Reading a nanobody interface through its side chains

The target is a cation-binding protein from Clostridiaceae: MSNIDNLVRQHVEIKNNINTLKNIISNKNLEDNSFEIAKLINTLAGKLKVHLSSEDKHLYPRLLQDDNDKIRKTAEVYNDEMKDVYSTFTDFKMKYNTKNKINDNIISFREDTRKILNILENRIKKEDLNLFPLLK

The starting binder is a nanobody (VHH) of 114 residues: QVQLVESGGGLVQAGGSLRLSCAASGSISDIVRMGWYRQAPGKQRELVAAISFGGTLRYADSVKGRFTLSRDNAKNTVYLQMNSLKPEDTAVYYCNVIADDVYWGQGTQVTVSS

In silico complex, binder last:
């Protein structure tokens, strides 16, 4: 199984977690489900951490040393931006990673979650379209 | 699209102060993080300071105690107060905003003379 196949699989797992979160947040009472939501946020954090590690080990060493200047520059930008997106998610996680934190901040939670999940989805899409094909 | 307007750079003697500002406009409803990076010639771009969810602040170790980041949410503007400036702080300072995408300002030069 190639390194690109593992990266693609990890993207599918992350997207599935995002969709589960979106569905619960849209269709269920937040206070009654905040424990499950907090668990899903913590799971998503773990999946993102594993994915970053996989990119650092199997994607970026190849692309950052590519002979093509355009490929190297694209990889540099994507690498820096992903670290920033991840650190921003970590701040979100720290604000909302328990039942009580969610329940104490319900209004901000709904809006902040919409924002962070959209950012993650857009980032995964950019990687699928613009970054991963560079390995092929 | 988000547009960023940076200001406040310039030339200053060591020990002096500068205040940078970055105002975001356009599609600003989704902003989740605002901050500053810097890049000296021949160096990698590095985080200086950022503010995100719940007012969470991050600072580079090299600027802690000297730089202060603040945000005016009504204006979607962040300010970087830079005190006790050192020649090592000489760099282009870039505003950075995370919203629906990652946005960068054009950069403003800060030069700290000995």
């Amino acid at each position: 199984m190639s390194n690109i196949d593992n990266l693609v699989r990890q993207h599918v797992e992350i997207k599935n977690n995002i969709n589960t979160l979106k569905n619960i947040i849209s269709n269920k009472n937040l206070e009654d489900n905040s424990f499950e939501i907090a668990k899903l946020i913590n799971t998503l954090a773990g999946k993102l951490k594993v994915h970053l590690s996989s990119e650092d080990k199997h994607l970026y060493p190849r692309l950052l040393q590519d002979d093509n200047d355009k490929i190297r520059k694209t990889a540099e930008v994507y690498n820096d931006e992903m670290k920033d997106v991840y650190s921003t998610f970590t701040d979100f996680k720290m604000k909302y990673n328990t039942k009580n934190k969610i329940n104490d901040n319900i209004i901000s939670f709904r809006e902040d979650t919409r924002k962070i999940l959209n950012i993650l989805e857009n980032r995964i899409k950019k990687e699928d379209l613009n970054l991963f094909p560079l390995l092929k | 699209q988000v547009q960023l307007v940076e200001s406040g750079g310039g030339l200053v003697q060591a020990g002096g102060s500068l205040r940078l500002s970055c105002a975001a406009s356009g599609s600003i409803s989704d902003i989740v993080r605002m901050g500053w990076y810097r890049q000296a010639p021949g160096k990698q771009r590095e985080l200086v300071a950022a503010i995100s969810f719940g007012g969470t602040l991050r600072y580079a170790d090299s600027v802690k105690g000297r730089f202060t980041l603040s945000r005016d949410n009504a204006k979607n503007t962040v300010y970087l107060q830079m005190n006790s400036l050192k020649p090592e702080d000489t760099a282009v300072y870039y505003c950075n905003v995370i919203a629906d995408d990652v946005y960068w300002g054009q950069g403003t030069q800060v030069t700290v003379s000995s």

The site is a helical surface. On the target, acidic Glu81, Asp84, Asp91 and Asp112 and basic Lys95, Arg114, Lys115 and Lys126 accompany polar Ser87 and Thr88 and nonpolar Val85, Phe92, Ile116 and Ile119. The binder meets this surface with its three loops, CDR1 to CDR3, and with framework Tyr37. Numbering runs sequentially along each chain and follows no antibody scheme.

All structures and binding outcomes here are computed, not measured. Each variant makes one change to the parent, the best design so far, which at first is the starting binder.

1. Q: Does p.Thr56Asp in CDR2 make a better or a worse binder? A: A worse one, by prediction. Binder Thr56 rests against target Asp91, whereas aspartate finds no steady partner, and binder Arg33 and Phe53 lose packing with target Thr88 and Ile116, respectively. Repulsion between neighbouring carboxylates is a plausible cause.

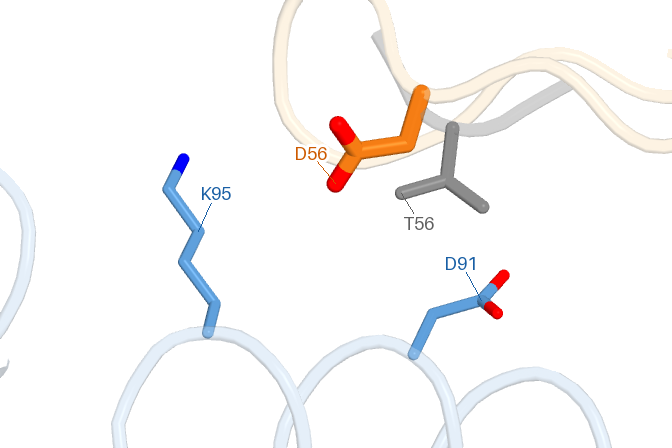
The p.Thr56Asp change, with the old side chain gray, the new one orange, and target Asp91 and Lys95 blue. Each close-up shows one of several predicted models, with close polar atoms joined by dashes; the text follows the consensus of the predictions, so the two can differ.

2. Q: Is the binder worse than the parent after p.Arg33Tyr in CDR1? A: Yes, it is predicted to bind far worse. The arginine hydrogen-bonds to target Ser87, Thr88 and the backbone of Asp84. With tyrosine, the binder cannot be placed reliably. A rigid ring probably cannot reproduce the bonds of arginine's flexible, branched tip.

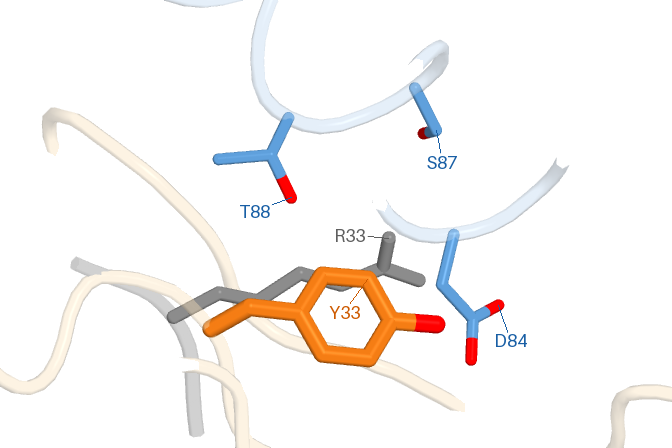
The p.Arg33Tyr change beside target Asp84, Ser87 and Thr88.

3. Q: What does p.Arg58Tyr in CDR2 do to affinity for the target? A: It lowers the predicted affinity. Binder Arg58 forms a salt bridge with target Asp91, while tyrosine makes no lasting contact. A new hydrogen bond from binder Asn96 to target Asp84 apparently fails to make up for the lost charge pair.

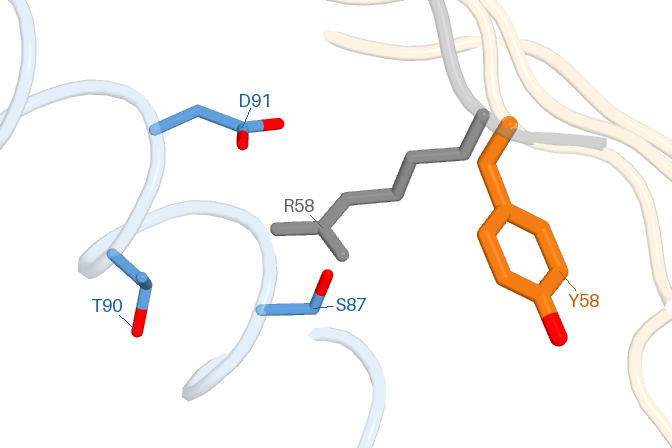
The p.Arg58Tyr change with target Ser87, Thr90 and Asp91.

4. Q: How does p.Asp101Phe in CDR3 rate: better, worse or equivalent? A: Far worse, as modelled. Binder Asp101 lies near the like charge of target Glu81 but also pairs with target Lys126. Phenylalanine removes both interactions and settles against nothing, which suggests that the salt bridge is worth more than the repulsion costs.

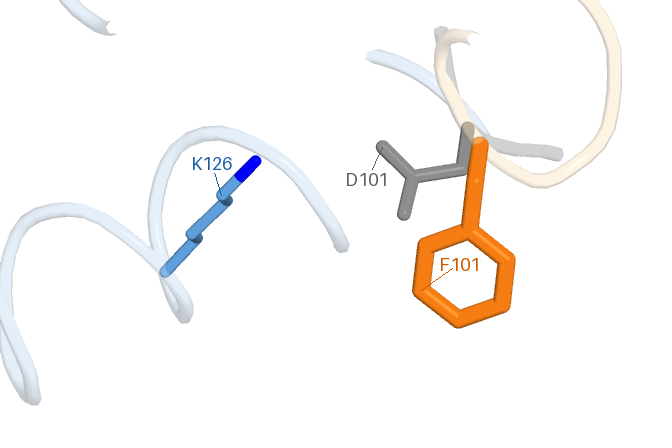
The p.Asp101Phe change near target Lys126.

5. Q: Does p.Arg33Phe in CDR1 improve binding, or is it a liability? A: It is a large predicted liability. The ring leans on target Asp84, and binder Ile98 gains contact with target Val85. However, phenylalanine cannot donate the hydrogen bonds that arginine makes to target Asp84, Ser87 and Thr88, and packing seems a poor substitute.

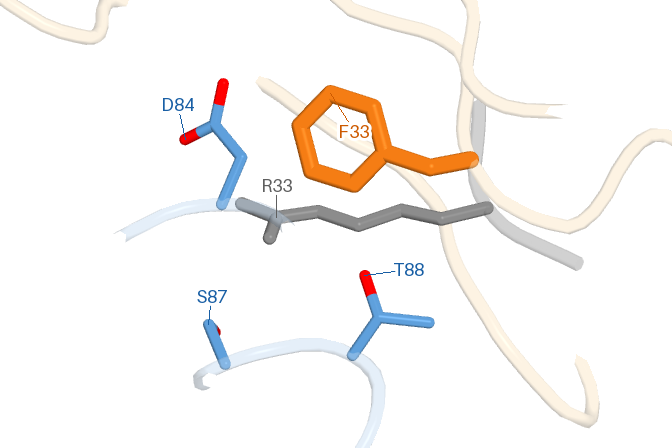
The p.Arg33Phe change beside target Asp84, Ser87 and Thr88.

6. Q: Does the p.Ile98Thr variant retain less affinity than the parent? A: Yes, it is expected to retain far less. In CDR3, Ile98 lies against target Asp84 and Ile119. The threonine variant has no dependable bound arrangement, so its contacts are unknown, but a shorter, more polar side chain may leave this space poorly filled.

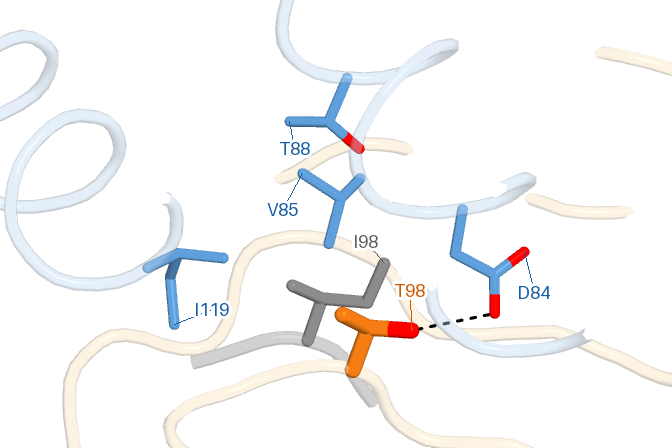
The p.Ile98Thr change among target Asp84, Val85, Thr88 and Ile119.

7. Q: Would you expect p.Phe53His in CDR2 to give a better or a worse binder? A: The prediction is a far worse one. Binder Phe53 nestles among target Thr88, Asp91, Phe92, Asp112 and Ile116, and with histidine no trustworthy complex emerges. Histidine keeps a ring, but its polarity probably sits badly with the nonpolar part of this patch.

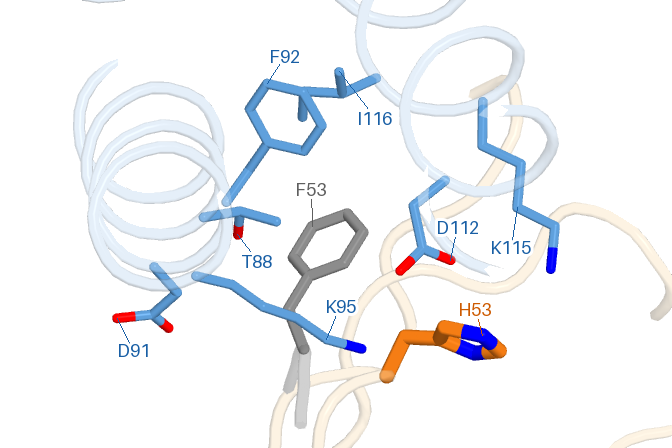
The p.Phe53His variant laid onto the parent's pose, with target residues including Thr88, Phe92, Asp112 and Ile116.

8. Q: Is the binder worse than the parent after p.Ala99Gly in CDR3? A: No, it is predicted to bind better, and it becomes the parent. Alanine and glycine both only graze target Ile119, and the backbones of binder Ser29 and Asp100 lose hydrogen bonds to target Lys115 and Asn122, respectively. These contacts do not explain the gain, though glycine may let the loop relax.

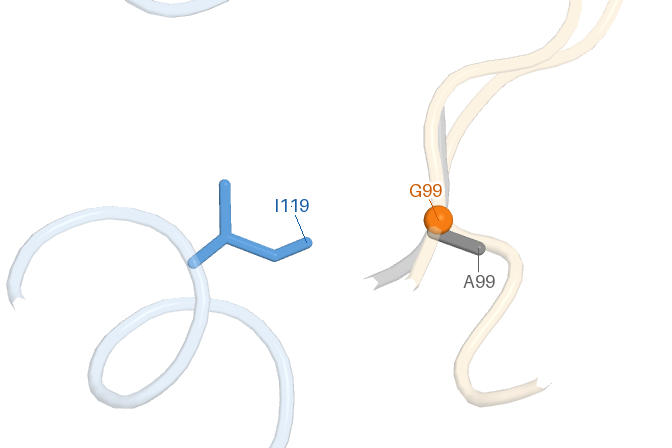
The p.Ala99Gly change near target Ile119.

9. Q: What does p.Phe53Leu in CDR2 do to affinity? A: It lowers the computed affinity. Leucine keeps the ring's contacts with target Phe92, Asp112 and Ile116 but gives up Thr88 and Asp91. Its chemistry suits a nonpolar patch, yet in this parent the smaller side chain seems to cover too little of it.

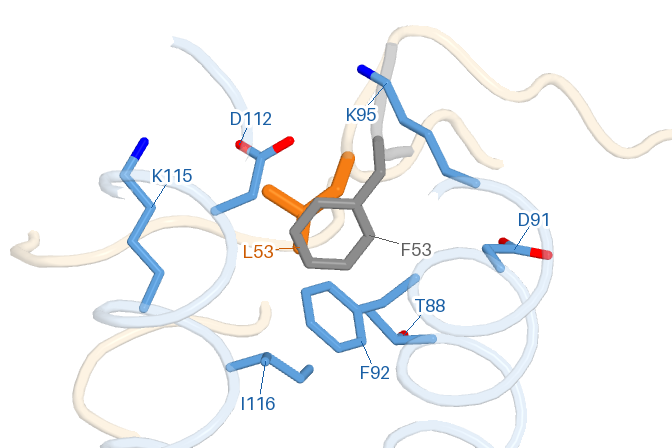
The p.Phe53Leu change with target residues including Thr88, Asp91, Phe92, Asp112 and Ile116.

10. Q: Is p.Asp30Gln in CDR1 better, worse or equivalent? A: Far worse, by prediction. Binder Asp30 forms a salt bridge with target Arg114 and lies against Lys115, despite the target's acidic Glu111 nearby. The glutamine variant cannot be positioned with confidence. A negative charge facing these basic residues probably helps to anchor the loop.

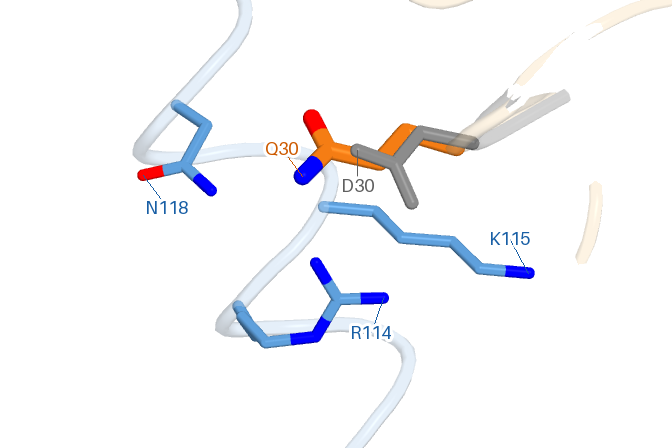
The p.Asp30Gln variant laid onto the parent's pose, with target Arg114, Lys115 and Asn118.

11. Q: Does p.Gly54Val in CDR2 improve binding, or is it a liability? A: It improves predicted binding, and it joins Gly99 in the parent. Glycine scarcely reaches target Lys95, whereas valine presses against target Asp91, Phe92 and Lys95, probably filling vacant space. Binder Phe53 trades contact with target Asp91 for Lys115, and binder Asp30 gains a hydrogen bond to target Asn118. Binder Arg33 now rests on target Asp84 and loses its bond to that residue's backbone.

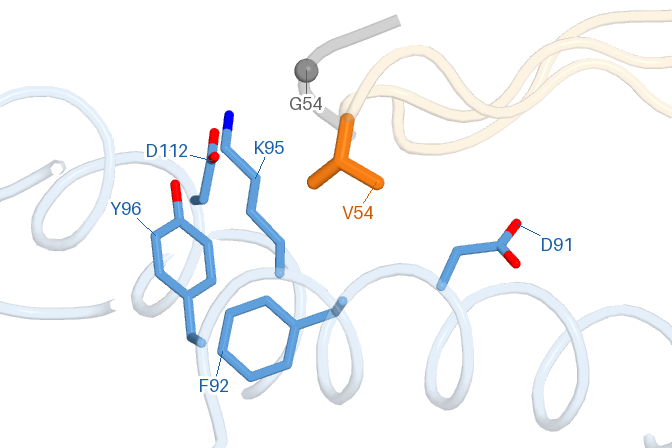
The p.Gly54Val change among target Asp91, Phe92, Lys95, Tyr96 and Asp112.

12. Q: Does the p.Ser52Thr variant retain less affinity than the parent? A: No, its modelled affinity is about the same, and the parent stays. In CDR2, Ser52 touches and hydrogen-bonds to target Asp91, while threonine sits against target Thr88 instead. The new packing may roughly repay the lost bond.

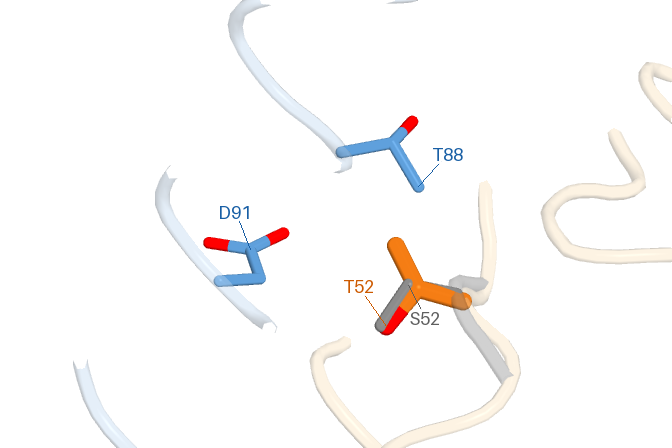
The p.Ser52Thr change beside target Thr88 and Asp91.

13. Q: Does p.Val102Ile in CDR3 make a better or a worse binder? A: Neither; predicted binding stays comparable, and valine is kept. Both side chains lie against target Glu81, so the extra carbon appears to find nothing useful to cover.

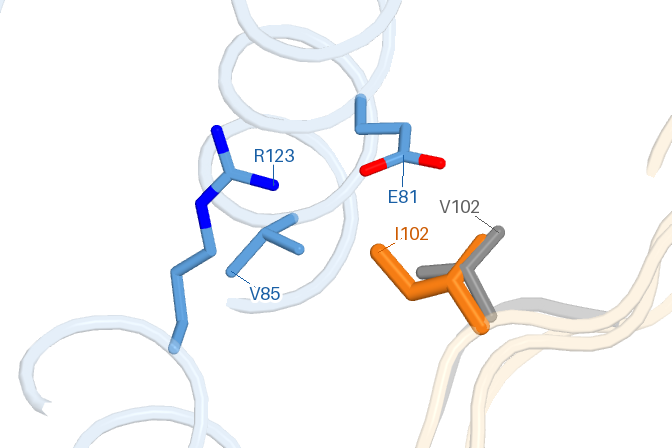
The p.Val102Ile change with target Glu81, Val85 and Arg123.

14. Q: Is the binder worse than the parent after p.Ile98Val in CDR3? A: Yes, it is predicted to bind far worse. In this parent, Ile98 fits against target Asp84 and Val85, while valine only brushes them and Ile119. Binder Asp30 also loses its bond to target Asn118, and binder Phe53 its contact with target Ile116. Since nonpolar valine and polar threonine both fare badly, reach seems to matter here.

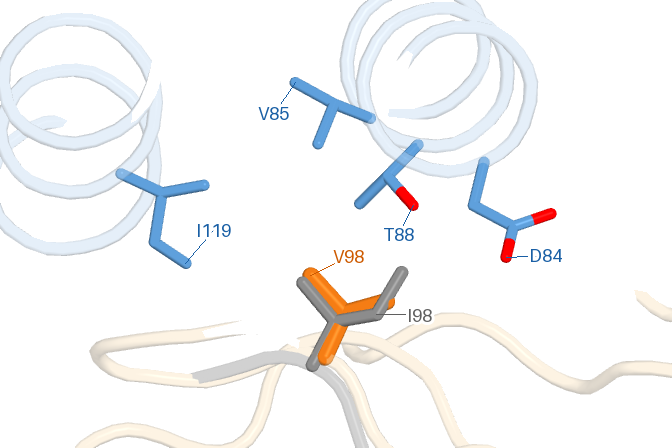
The p.Ile98Val change among target Asp84, Val85, Thr88 and Ile119.

15. Q: What does p.Arg33Pro in CDR1 do to affinity? A: It sharply lowers the predicted affinity. Binder Arg33 now forms a salt bridge with target Asp84, which proline replaces with packing against target Thr88 and Ile119. Binder Tyr37, Asn96 and Ile98 gain contacts, but binder Val32 parts from target Thr88 and Lys115, and binder Asp30 loses its bond to target Asn118. Proline probably disturbs the loop as well as removing its positive charge.

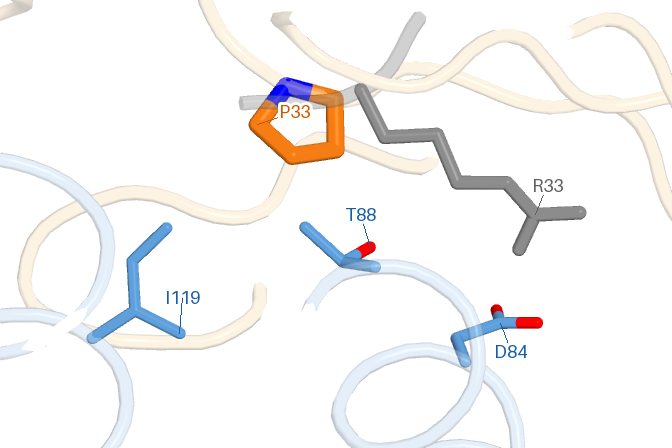
The p.Arg33Pro change with target Asp84, Thr88 and Ile119.

16. Q: How does p.Phe53Leu rate in the current parent: better, worse or equivalent? A: Better, as modelled, and this variant becomes the parent. Leucine keeps the contacts with target Asp112 and Lys115 and gives up Thr88, Phe92 and Ile116. Binder Val32 picks up target Ile116, binder Asp30 is no longer close to target Glu111, and binder Ser52 loses its hydrogen bond to target Asp91. Only Val54 distinguishes this parent from that of variant 9, where the same change hurts. With valine covering target Phe92, a smaller neighbour may fit more comfortably.

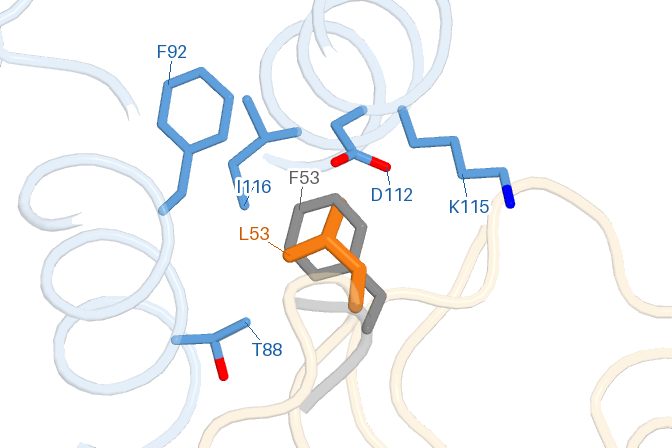
The p.Phe53Leu change among target Thr88, Phe92, Asp112, Lys115 and Ile116.

17. Q: Does p.Arg33His in CDR1 improve binding, or is it a liability? A: It is a predicted liability. Histidine still touches target Asp84 but makes no salt bridge, as expected of a shorter, mostly neutral side chain. Binder Val32 and Ser52 gain hydrogen bonds to target Thr88 and Asp91, while binder Asp30 and Asp100 lose theirs to target Asn118 and Asn122. Arginine's reach and charge again seem hard to replace.

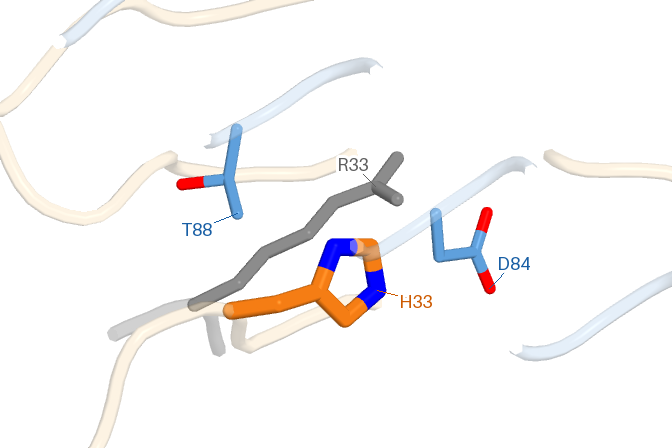
The p.Arg33His change beside target Asp84 and Thr88.

18. Q: Does the p.Val102Arg variant retain less affinity than the parent? A: Yes, it is computed to retain less. The CDR3 arginine keeps valine's contact with target Glu81, adds one with target Asp80 and forms a salt bridge with target Asp84. These contacts do not explain the loss, although competition with binder Arg33 for the same carboxylate is possible.

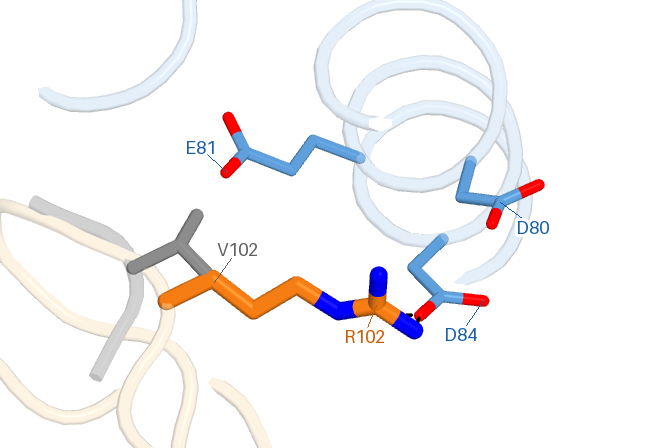
The p.Val102Arg change with target Asp80, Glu81 and Asp84.

The best design overall carries p.Phe53Leu, p.Gly54Val and p.Ala99Gly. It is predicted to bind far better than the starting binder, and its interface is modelled with confidence.

Its sequence is: QVQLVESGGGLVQAGGSLRLSCAASGSISDIVRMGWYRQAPGKQRELVAAISLVGTLRYADSVKGRFTLSRDNAKNTVYLQMNSLKPEDTAVYYCNVIGDDVYWGQGTQVTVSS

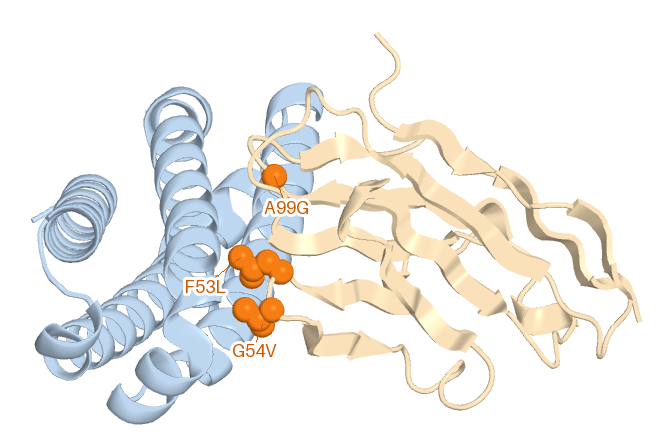
The whole final complex, with the target pale blue, the binder pale orange and the side chains that differ from the start as orange spheres.

Against this target, the predictions favor a binder that answers charge with opposite charge. Binder Asp30 pairs with target Arg114, binder Arg33 with target Asp84, binder Arg58 with target Asp91, and binder Asp101 with target Lys126. Every replacement tried at these positions lowers predicted binding, even where it removes a nearby repulsion.

Between the charges, the predictions favor nonpolar side chains of fitting size. Binder Val32 covers target Thr88, Lys115, Ile116 and Ile119, though no variant tests it. Binder position 98 does best with the length of isoleucine, and position 54 with valine against target Phe92 and Lys95. Binder position 53 depends on its neighbour, preferring phenylalanine beside Gly54 and leucine beside Val54. Glycine is favored over alanine at 99, while serine or threonine serves at 52 and valine or isoleucine at 102.

The binder changes to avoid, on these predictions, are rings in place of the salt-bridging residues, glutamine at 30, histidine at 53, aspartate at 56, a shorter side chain at 98, and arginine at 102 despite the salt bridge it adds.